The target is a bacterial protein containing a DUF4864 domain. Its site is a largely helical surface where Leu63 and Leu64 lie among the charged residues Glu59, Arg60 and Glu66. A loop from Thr67 to Tyr70 adjoins it, as does Arg128 on a strand.

The target sequence is: MPTSSDSLPAPSPDWSPEDVVRLQVDALGDNDAPHADAGIEAAFRFASPANKRATGPLERFRLLFETEAYGPMLDHDGARYSAVQQTDTQARMGVMLSTESGSVGYVFRLSKQTQAPYQDCWMTDGVRRVPVSSISA

The starting binder, a 118-residue nanobody, is: EVQLVESGGGLVQPGGSLRLSCAASGYTLSDIIFGWYRQAPGKGREFVAAITYRGSTGYADSVKGRFTISRDNSKNTVYLQMNSLRAEDTAVYYCAAQDFSLFGERYWGQGTQVTVSS

The two are predicted to dock like this:
Amino acid sequence: MPTSSDSLPAPSPDWSPEDVVRLQVDALGDNDAPHADAGIEAAFRFASPANKRATGPLERFRLLFETEAYGPMLDHDGARYSAVQQTDTQARMGVMLSTESGSVGYVFRLSKQTQAPYQDCWMTDGVRRVPVSSISA
Amino acid sequence: EVQLVESGGGLVQPGGSLRLSCAASGYTLSDIIFGWYRQAPGKGREFVAAITYRGSTGYADSVKGRFTISRDNSKNTVYLQMNSLRAEDTAVYYCAAQDFSLFGERYWGQGTQVTVSS
């Protein structure tokens, strides 16, 4: 429905930590839809204020995806997810991505925000590349 | 283990130019993003420019078209060419390296003062 004014996902109190991770990973998997680097922009929208201070602004954040650590997230061939592990305010979730060169693993760390404008929204505090064996059930 | 030493700061008139250098050592290449940040008195440290190993660059909106980041891998040096300088560019400029092979660990130089004044 909101495709005419803004088609990118954005933080909301209605998203679970799992939703936040899946929305970002899906967006990065189709990075140039509906526009160039739309996936990266979506991921940045979900970056917590603290994460934005550490990795932003968007122009700088974009460069992360030219590194070997984060490049595999762009236009990946699919994702599998661990169960989310969370408290009331903190969450972690593993992601295994399929790429042309094999599988790569990541762990998302999230926190529920307590201050405006994102009060009660789950947002990404960091993403770390990990060995794929670290994600298995 | 990464060590960064900035140089090239100084006093310059509005409209003038300066070139900052950052000599880098103590690293192995590939997953390092180098950058320049600045901090004016009473303000937080702000992003200016960054460059990847492959040469891709990003700039803060306030400096686009005026500043150019570059690197010379044979000299292990990162540069910031600053043109059309304005009073609001006055700050301590810091070189930074972020090493993603070491979990995104960030290293800072000591800073070099740039003052734009009549």
């Amino acid at each position: 429905m909101p495709t005419s004014s803004d088609s990118l996902p954005a933080p909301s109190p209605d998203w679970s930590p799992e939703d936040v991770v899946r929305l970002q990973v899906d967006a990065l998997g189709d990075n140039d839809a509906p526009h160039a680097d739309a996936g990266i922009e979506a991921a940045f929208r979900f970056a917590s204020p603290a994460n934005k201070r550490a990795t932003g602004p968007l122009e700088r954040f974009r460069l992360l995806f030219e590194t070997e650590a984060y490049g595999p997230m762009l236009d990946h061939d699919g994702a599998r997810y661990s169960a989310v592990q969370q408290t009331d305010t903190q969450a972690r979730m593993g992601v295994m991505l399929s790429t042309e060169s094999g599988s790569v693993g990541y762990v998302f760390r999230l926190s529920k925000q307590t201050q405006a404008p994102y009060q009660d929204c789950w947002m990404t505090d960091g993403v770390r590349r990990v060995p794929v064996s670290s994600i298995s059930a | 283990e990464v060590q960064l030493v900035e140089s090239g700061g100084g006093l310059v008139q509005p409209g003038g130019s300066l070139r900052l250098s950052c000599a880098a050592s103590g690293y192995t290449l590939s997953d390092i993003i180098f950058g320049w940040y600045r901090q004016a008195p009473g303000k937080g440290r702000e992003f200016v420019a960054a460059i990847t190993y492959r040469g891709s660059t990003g700039y803060a909106d306030s400096v686009k078209g005026r500043f150019t980041i570059s690197r010379d891998n044979s000299k292990n040096t990162v540069y910031l060419q600053m043109n059309s300088l304005r009073a609001e560019d006055t700050a301590v400029y810091y070189c930074a390296a972020q090493d993603f092979s070491l979990f995104g660990e960030r290293y800072w130089g000591q800073g070099t003062q740039v003052t734009v004044s009549s």

Residues are numbered sequentially along each chain, without an antibody numbering scheme. All structures and binding effects described here are computed, and none has been measured. Each variant is made from, and compared with, the best design so far, called the incumbent.

At the start, the binder's Ile33 in CDR1 rests on the target's Leu63, Leu64 and Thr67, while its Asp31 hydrogen-bonds to the backbone of target Glu68 and Ala69. Framework residues Tyr37 and Phe47 lie against target Arg60. CDR2 reaches the target's Glu59, Leu63 and Glu66, and CDR3 extends to its Tyr70 and Arg128.

The variant combining S30R, Q98M and F100A is predicted to diminish binding. In CDR1, Arg30 forms a salt bridge with target Glu68, where serine had no steady partner. In CDR3, Met98 packs against target Arg60 and Leu64, whereas glutamine only grazed Arg60. Ala100 keeps the phenylalanine's contacts with target Thr67 and Tyr70 but no longer reaches Leu64. Polar links to the target's Glu59 and Glu66 also disappear, which may offset the gains.

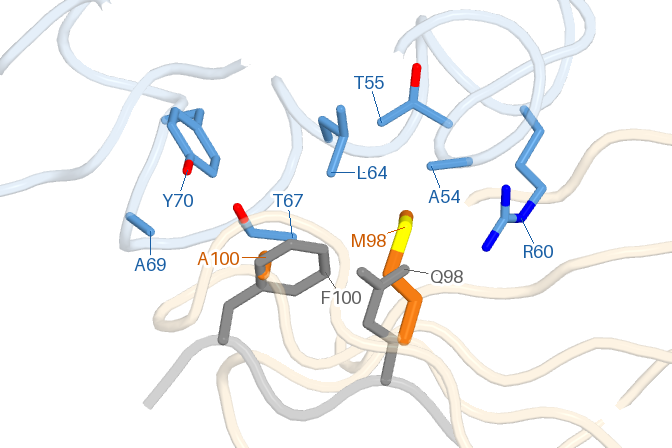
F100A and Q98M near target Arg60, Leu64, Thr67 and Tyr70, with old side chains in gray, new ones in orange and target residues in blue. These views use one predicted model apiece and draw its polar contacts as dashes; the description keeps to bonds found in a majority of the models.

With S30R and F103P, the modelled interaction is essentially unchanged. Arg30 finds no lasting partner here, and proline in CDR3 gives up the packing of Phe103 against target Arg128. That aromatic contact appears dispensable.

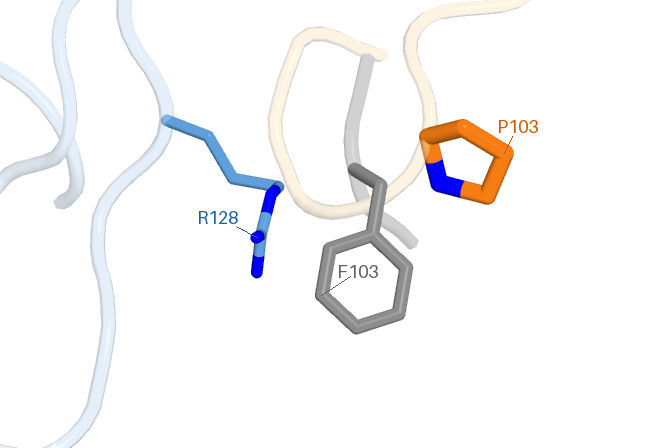
F103P beside target Arg128.

Together, I33V, I51F and Y59T score far below the incumbent. No reliable pose emerges, so only the old contacts offer clues. Valine shortens the side chain that spanned the target's Leu63, Leu64 and Thr67, and phenylalanine adds bulk at a CDR2 position that just brushed Leu63. Binder Tyr59 bonded to target Glu59 through its backbone. Any of the three substitutions could be responsible.

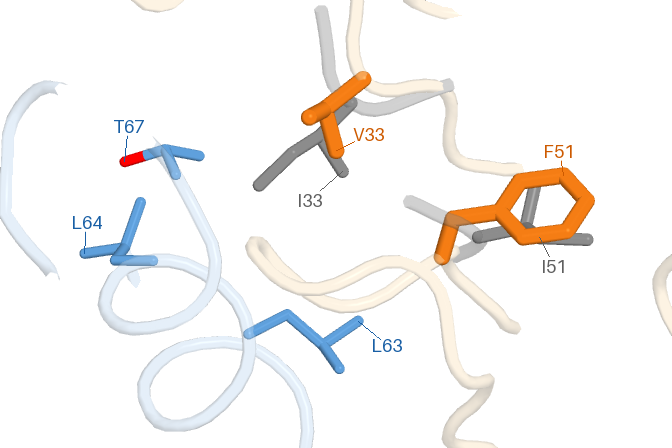
I33V and I51F near target Leu63, Leu64 and Thr67, with the variant laid onto the earlier design's pose.

S30R paired with F100A scores level with the incumbent. Arg30 bridges to target Glu68, while Ala100 retains only Thr67 of the phenylalanine's three target partners. This variant differs from the first only in lacking Q98M, which suggests that methionine is a liability in this background despite its extra packing.

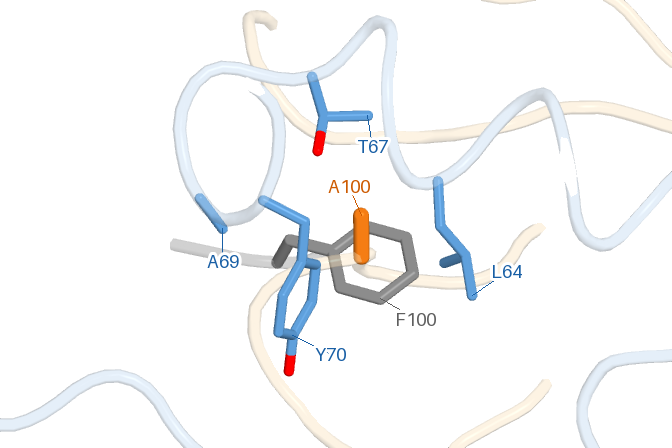
F100A near target Leu64, Thr67 and Tyr70.

The modelled interaction gets much weaker with D31T and F100W, and the binder has no dependable placement. Threonine removes the carboxylate that accepted hydrogen bonds from the backbone of target Glu68 and Ala69. Tryptophan enlarges a ring already pressed against target Leu64, Thr67 and Tyr70. Lost bonding and crowding are both plausible causes.

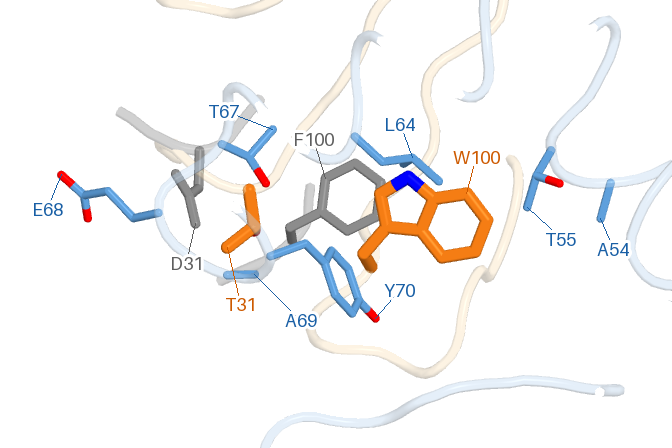
F100W and D31T near target Leu64 and the loop from Thr67 to Tyr70.

S56A, F103P and R106D are predicted to boost binding. In CDR2, Ala56 packs against target Glu66 where serine made a hydrogen bond, and Pro103 again lets go of target Arg128. In CDR3, Arg106 bonded to the backbone of target Ala54 but also placed a positive charge close to target Arg60. Asp106 makes no steady contact, yet it removes that repulsion. This is a reasonable explanation, although no substitution is isolated. All three are carried forward in the new incumbent.

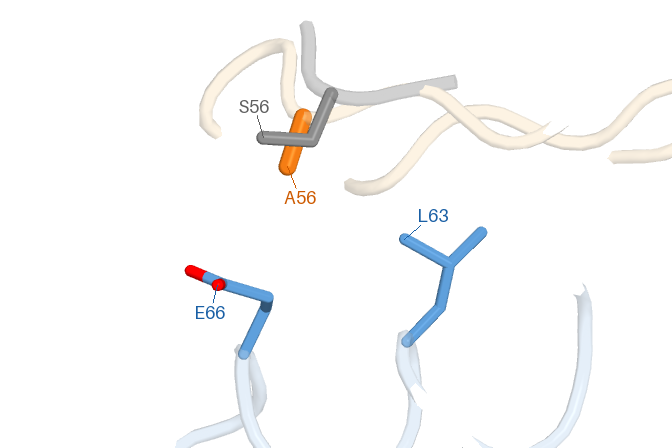
S56A near target Leu63 and Glu66.

Applied to this design, S30R and F100A score above the incumbent. Arg30, like the serine, only skims target Glu68. Phe100 had been lying against target Thr55 and Leu64, with a backbone hydrogen bond to Tyr70, whereas Ala100 packs on Thr67 alone. Although binder Gln98 loses a hydrogen bond to target Arg60, Asp106 now forms a salt bridge with that arginine, and Pro103 settles against target Tyr70. Removing the ring may let the altered CDR3 seat differently, which would explain why the same pair made no difference earlier. Both substitutions are kept.

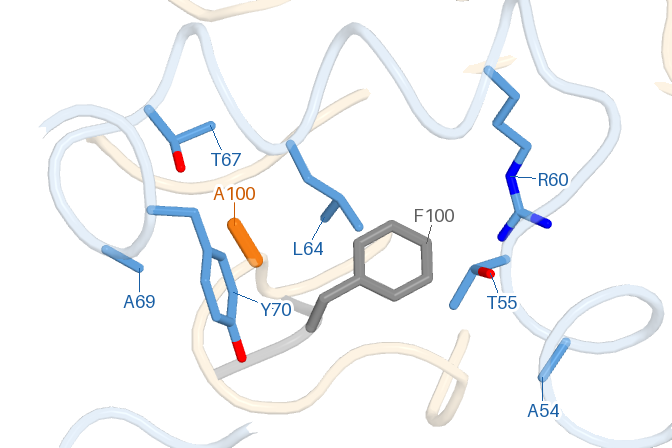
F100A among target Thr55, Arg60, Leu64, Thr67 and Tyr70.

A variant with D31W and I51V weakens the modelled interaction. Trp31 lies against target Glu68 and Ala69 but loses the aspartate's hydrogen bonds to their backbone. Val51 grazes target Leu63 much as isoleucine did. The visible change is thus at position 31, where the hydrogen bonds seem worth more than relief from the like charge of Glu68.

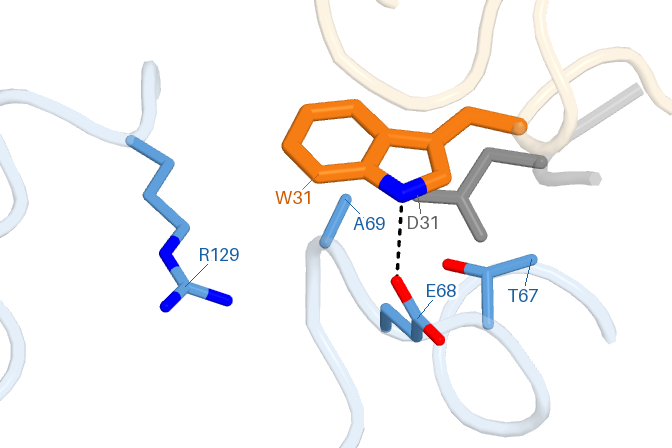
D31W beside target Thr67, Glu68 and Ala69.

Predicted binding gets a boost from L29F and Q98M. Position 29 in CDR1 has no steady target contact with either side chain, so any effect there is presumably indirect. Met98 packs against target Arg60 and Leu64, which glutamine scarcely reached, and its flexible, nonpolar chain suits both the leucine and the arginine's hydrocarbon stem. Binder Asp31 also gains contact with target Thr67, and binder Leu102 with target Arg128. Since Q98M seemed harmful earlier, either the remodelled CDR3 accommodates it better or Phe29 supplies the benefit. Both join the incumbent.

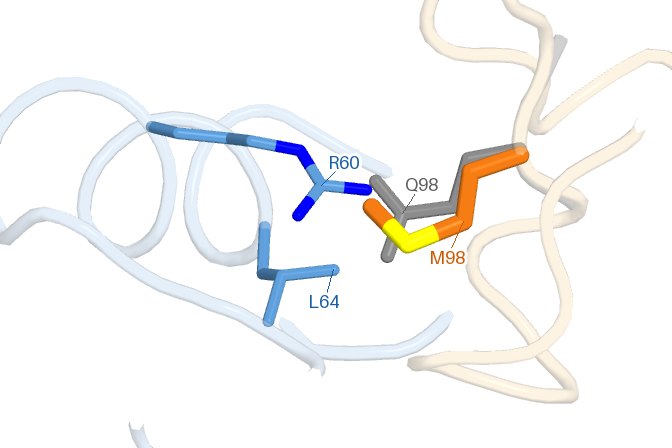
Q98M beside target Arg60 and Leu64.

I51L with L102N leaves predicted binding about where it was. Leu51 stays at the margin of target Leu63, and Asn102 in CDR3 abandons the leucine's packing against target Arg128. Once more, contact with this arginine seems to count for little.

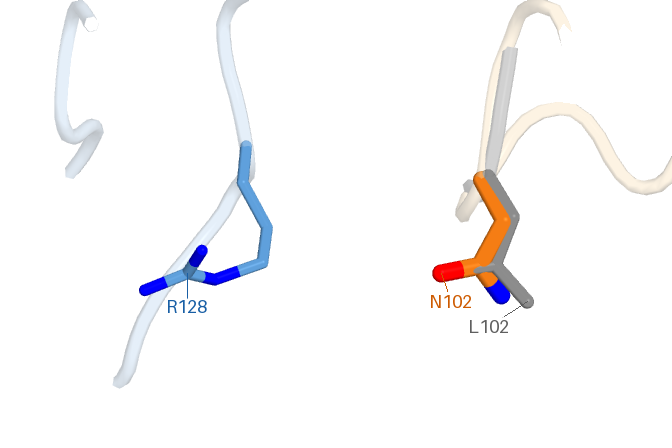
L102N beside target Arg128.

G58W and L102R are predicted to diminish binding sharply. Trp58 in CDR2 packs against target Glu59 and Leu63, which glycine hardly met, while Arg102 brings a positive charge near target Arg128 and makes little contact with it. Binder Arg30 gains a salt bridge to target Glu68, but binder Phe47 loses its packing on target Arg60, and Asp31 its packing on target Thr67. The large ring may be displacing the binder, and charge repulsion could add to the cost.

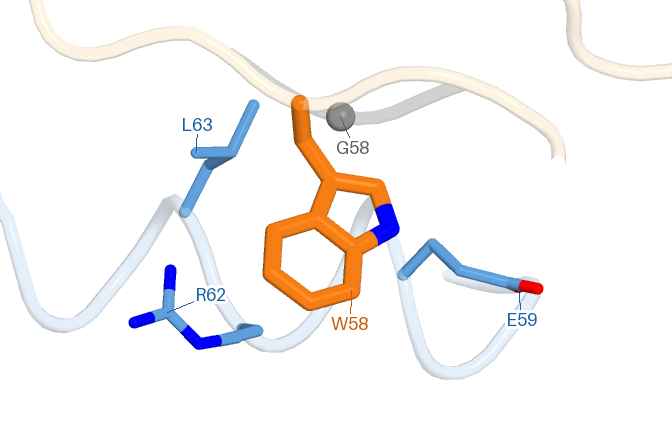
G58W near target Glu59, Arg62 and Leu63.

The combination of G58D, S101R and P103L falls far below the incumbent's score. Asp58 packs against target Glu59 and Leu63 and forms a salt bridge with target Arg62. In CDR3, Arg101 remains peripheral, near target Ala69 and Arg128, and Leu103 keeps the proline's contact with target Leu64 while trading Tyr70 for Thr55. These contacts do not readily explain so large a drop. Both replacements of Gly58 accompany steep losses, hinting that there is little room there, but neither is tested alone.

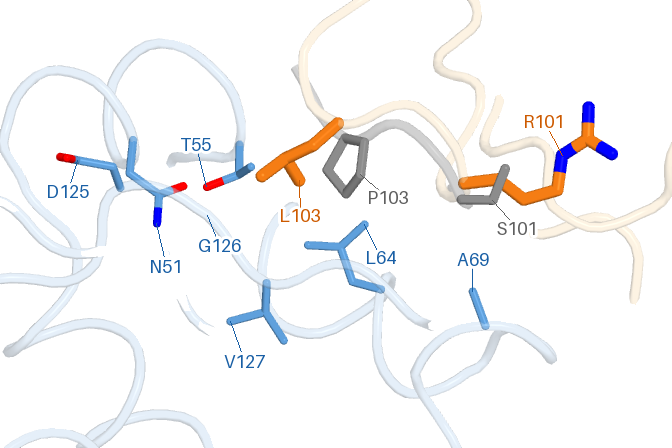
P103L and S101R near target Thr55, Leu64 and Ala69.

The modelled interaction holds steady with T57V and E105D. Valine in CDR2 brushes target Leu63 as threonine did, and the shorter Asp105 in CDR3 loses a marginal contact with target Arg128. Binder Leu102 also slips off that arginine at no apparent cost.

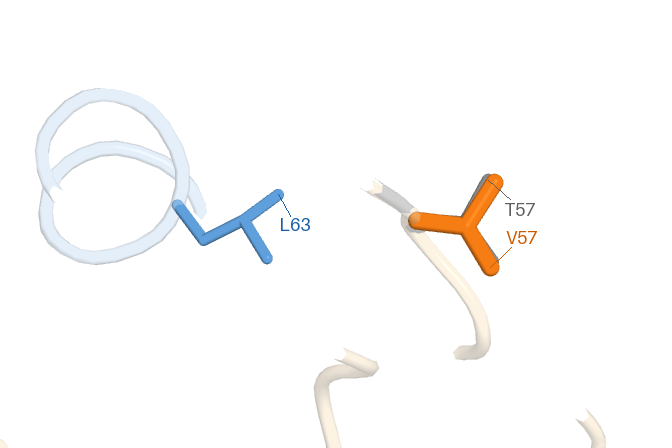
T57V beside target Leu63.

D31I, T52S and G104D greatly weaken the modelled interaction. Ile31 loses all of the aspartate's steady contacts with the target loop, and Ser52 in CDR2 only grazes target Leu63, against which threonine packed. Asp104 in CDR3 forms a salt bridge with target Arg109, whereas glycine lay near target Ala54 and Thr55. Meanwhile, binder Ile33 and Ala100 leave target Thr67, and Met98 leaves target Arg60. The binder appears to have shifted, and one new charge pair does not seem to compensate.

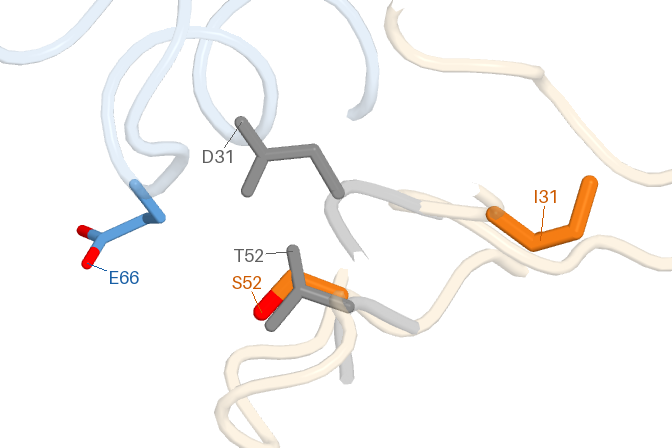
D31I and T52S near target Glu66, with the old binder laid onto the new pose.

A56S and E105K score on a par with the incumbent. Ser56 packs against target Glu66 as alanine did, and Lys105 has no steady partner, having lost the glutamate's faint contact with target Arg128. Both positions look tolerant, which suggests that S56A contributed little to the earlier gain.

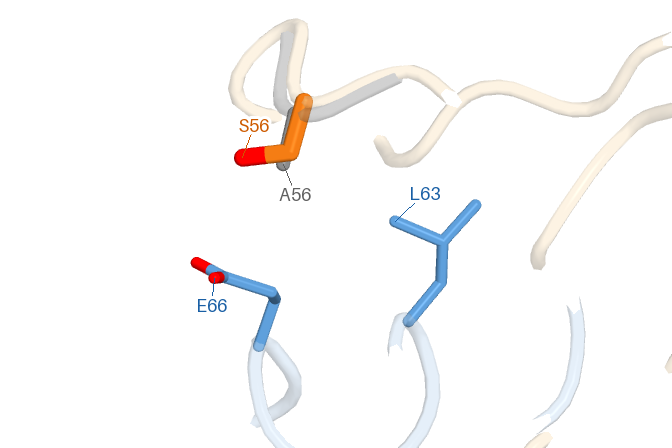
A56S near target Leu63 and Glu66.

With I33F and A100Y, predicted binding is severely diminished, and no credible pose is found. Ile33 fitted against target Leu63, Leu64 and Thr67, and Ala100 against the same threonine. Two aromatic rings may overfill this shared space, although their separate effects are unknown.

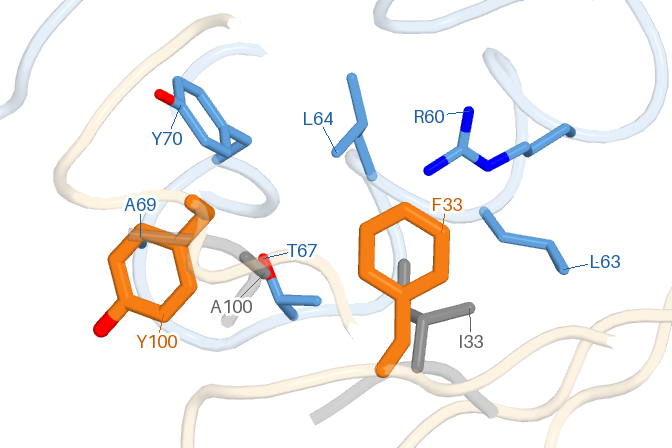
A100Y and I33F near target Leu63, Leu64, Thr67 and Tyr70.

The best design overall carries L29F, S30R, S56A, Q98M, F100A, F103P and R106D. It scores far above the starting nanobody, and its interface is predicted with confidence.

Its sequence is: EVQLVESGGGLVQPGGSLRLSCAASGYTFRDIIFGWYRQAPGKGREFVAAITYRGATGYADSVKGRFTISRDNSKNTVYLQMNSLRAEDTAVYYCAAMDASLPGEDYWGQGTQVTVSS

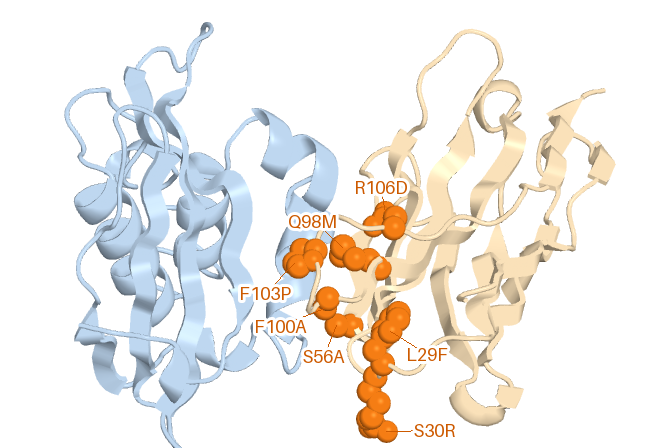
The final complex, with the target in pale blue, the binder in pale orange and side chains that differ from the start as orange spheres.

For this target, the predictions favor covering Leu63, Leu64 and Thr67 with side chains of modest size: the binder's Ile33, Thr52, Ala100 and Pro103, joined by Met98 once CDR3 is remodelled. The exposed backbone of target Glu68 and Ala69 appears to call for a hydrogen-bond acceptor, and every variant replacing binder Asp31 scores lower. Target Arg60 is best served by packing from binder Tyr37, Phe47 and Met98, a hydrogen bond from Tyr37, and a negative charge at position 106 in place of a positive one. Contact with target Arg128 seems optional, and binder positions 56, 57 and 105 tolerate the changes tried.

The predictions argue against replacing the binder's Ile33 or Gly58, or putting tryptophan or tyrosine at position 100, although each warning comes from variants with several substitutions. They also discourage adding bulk or a peripheral salt bridge at the expense of the central contacts.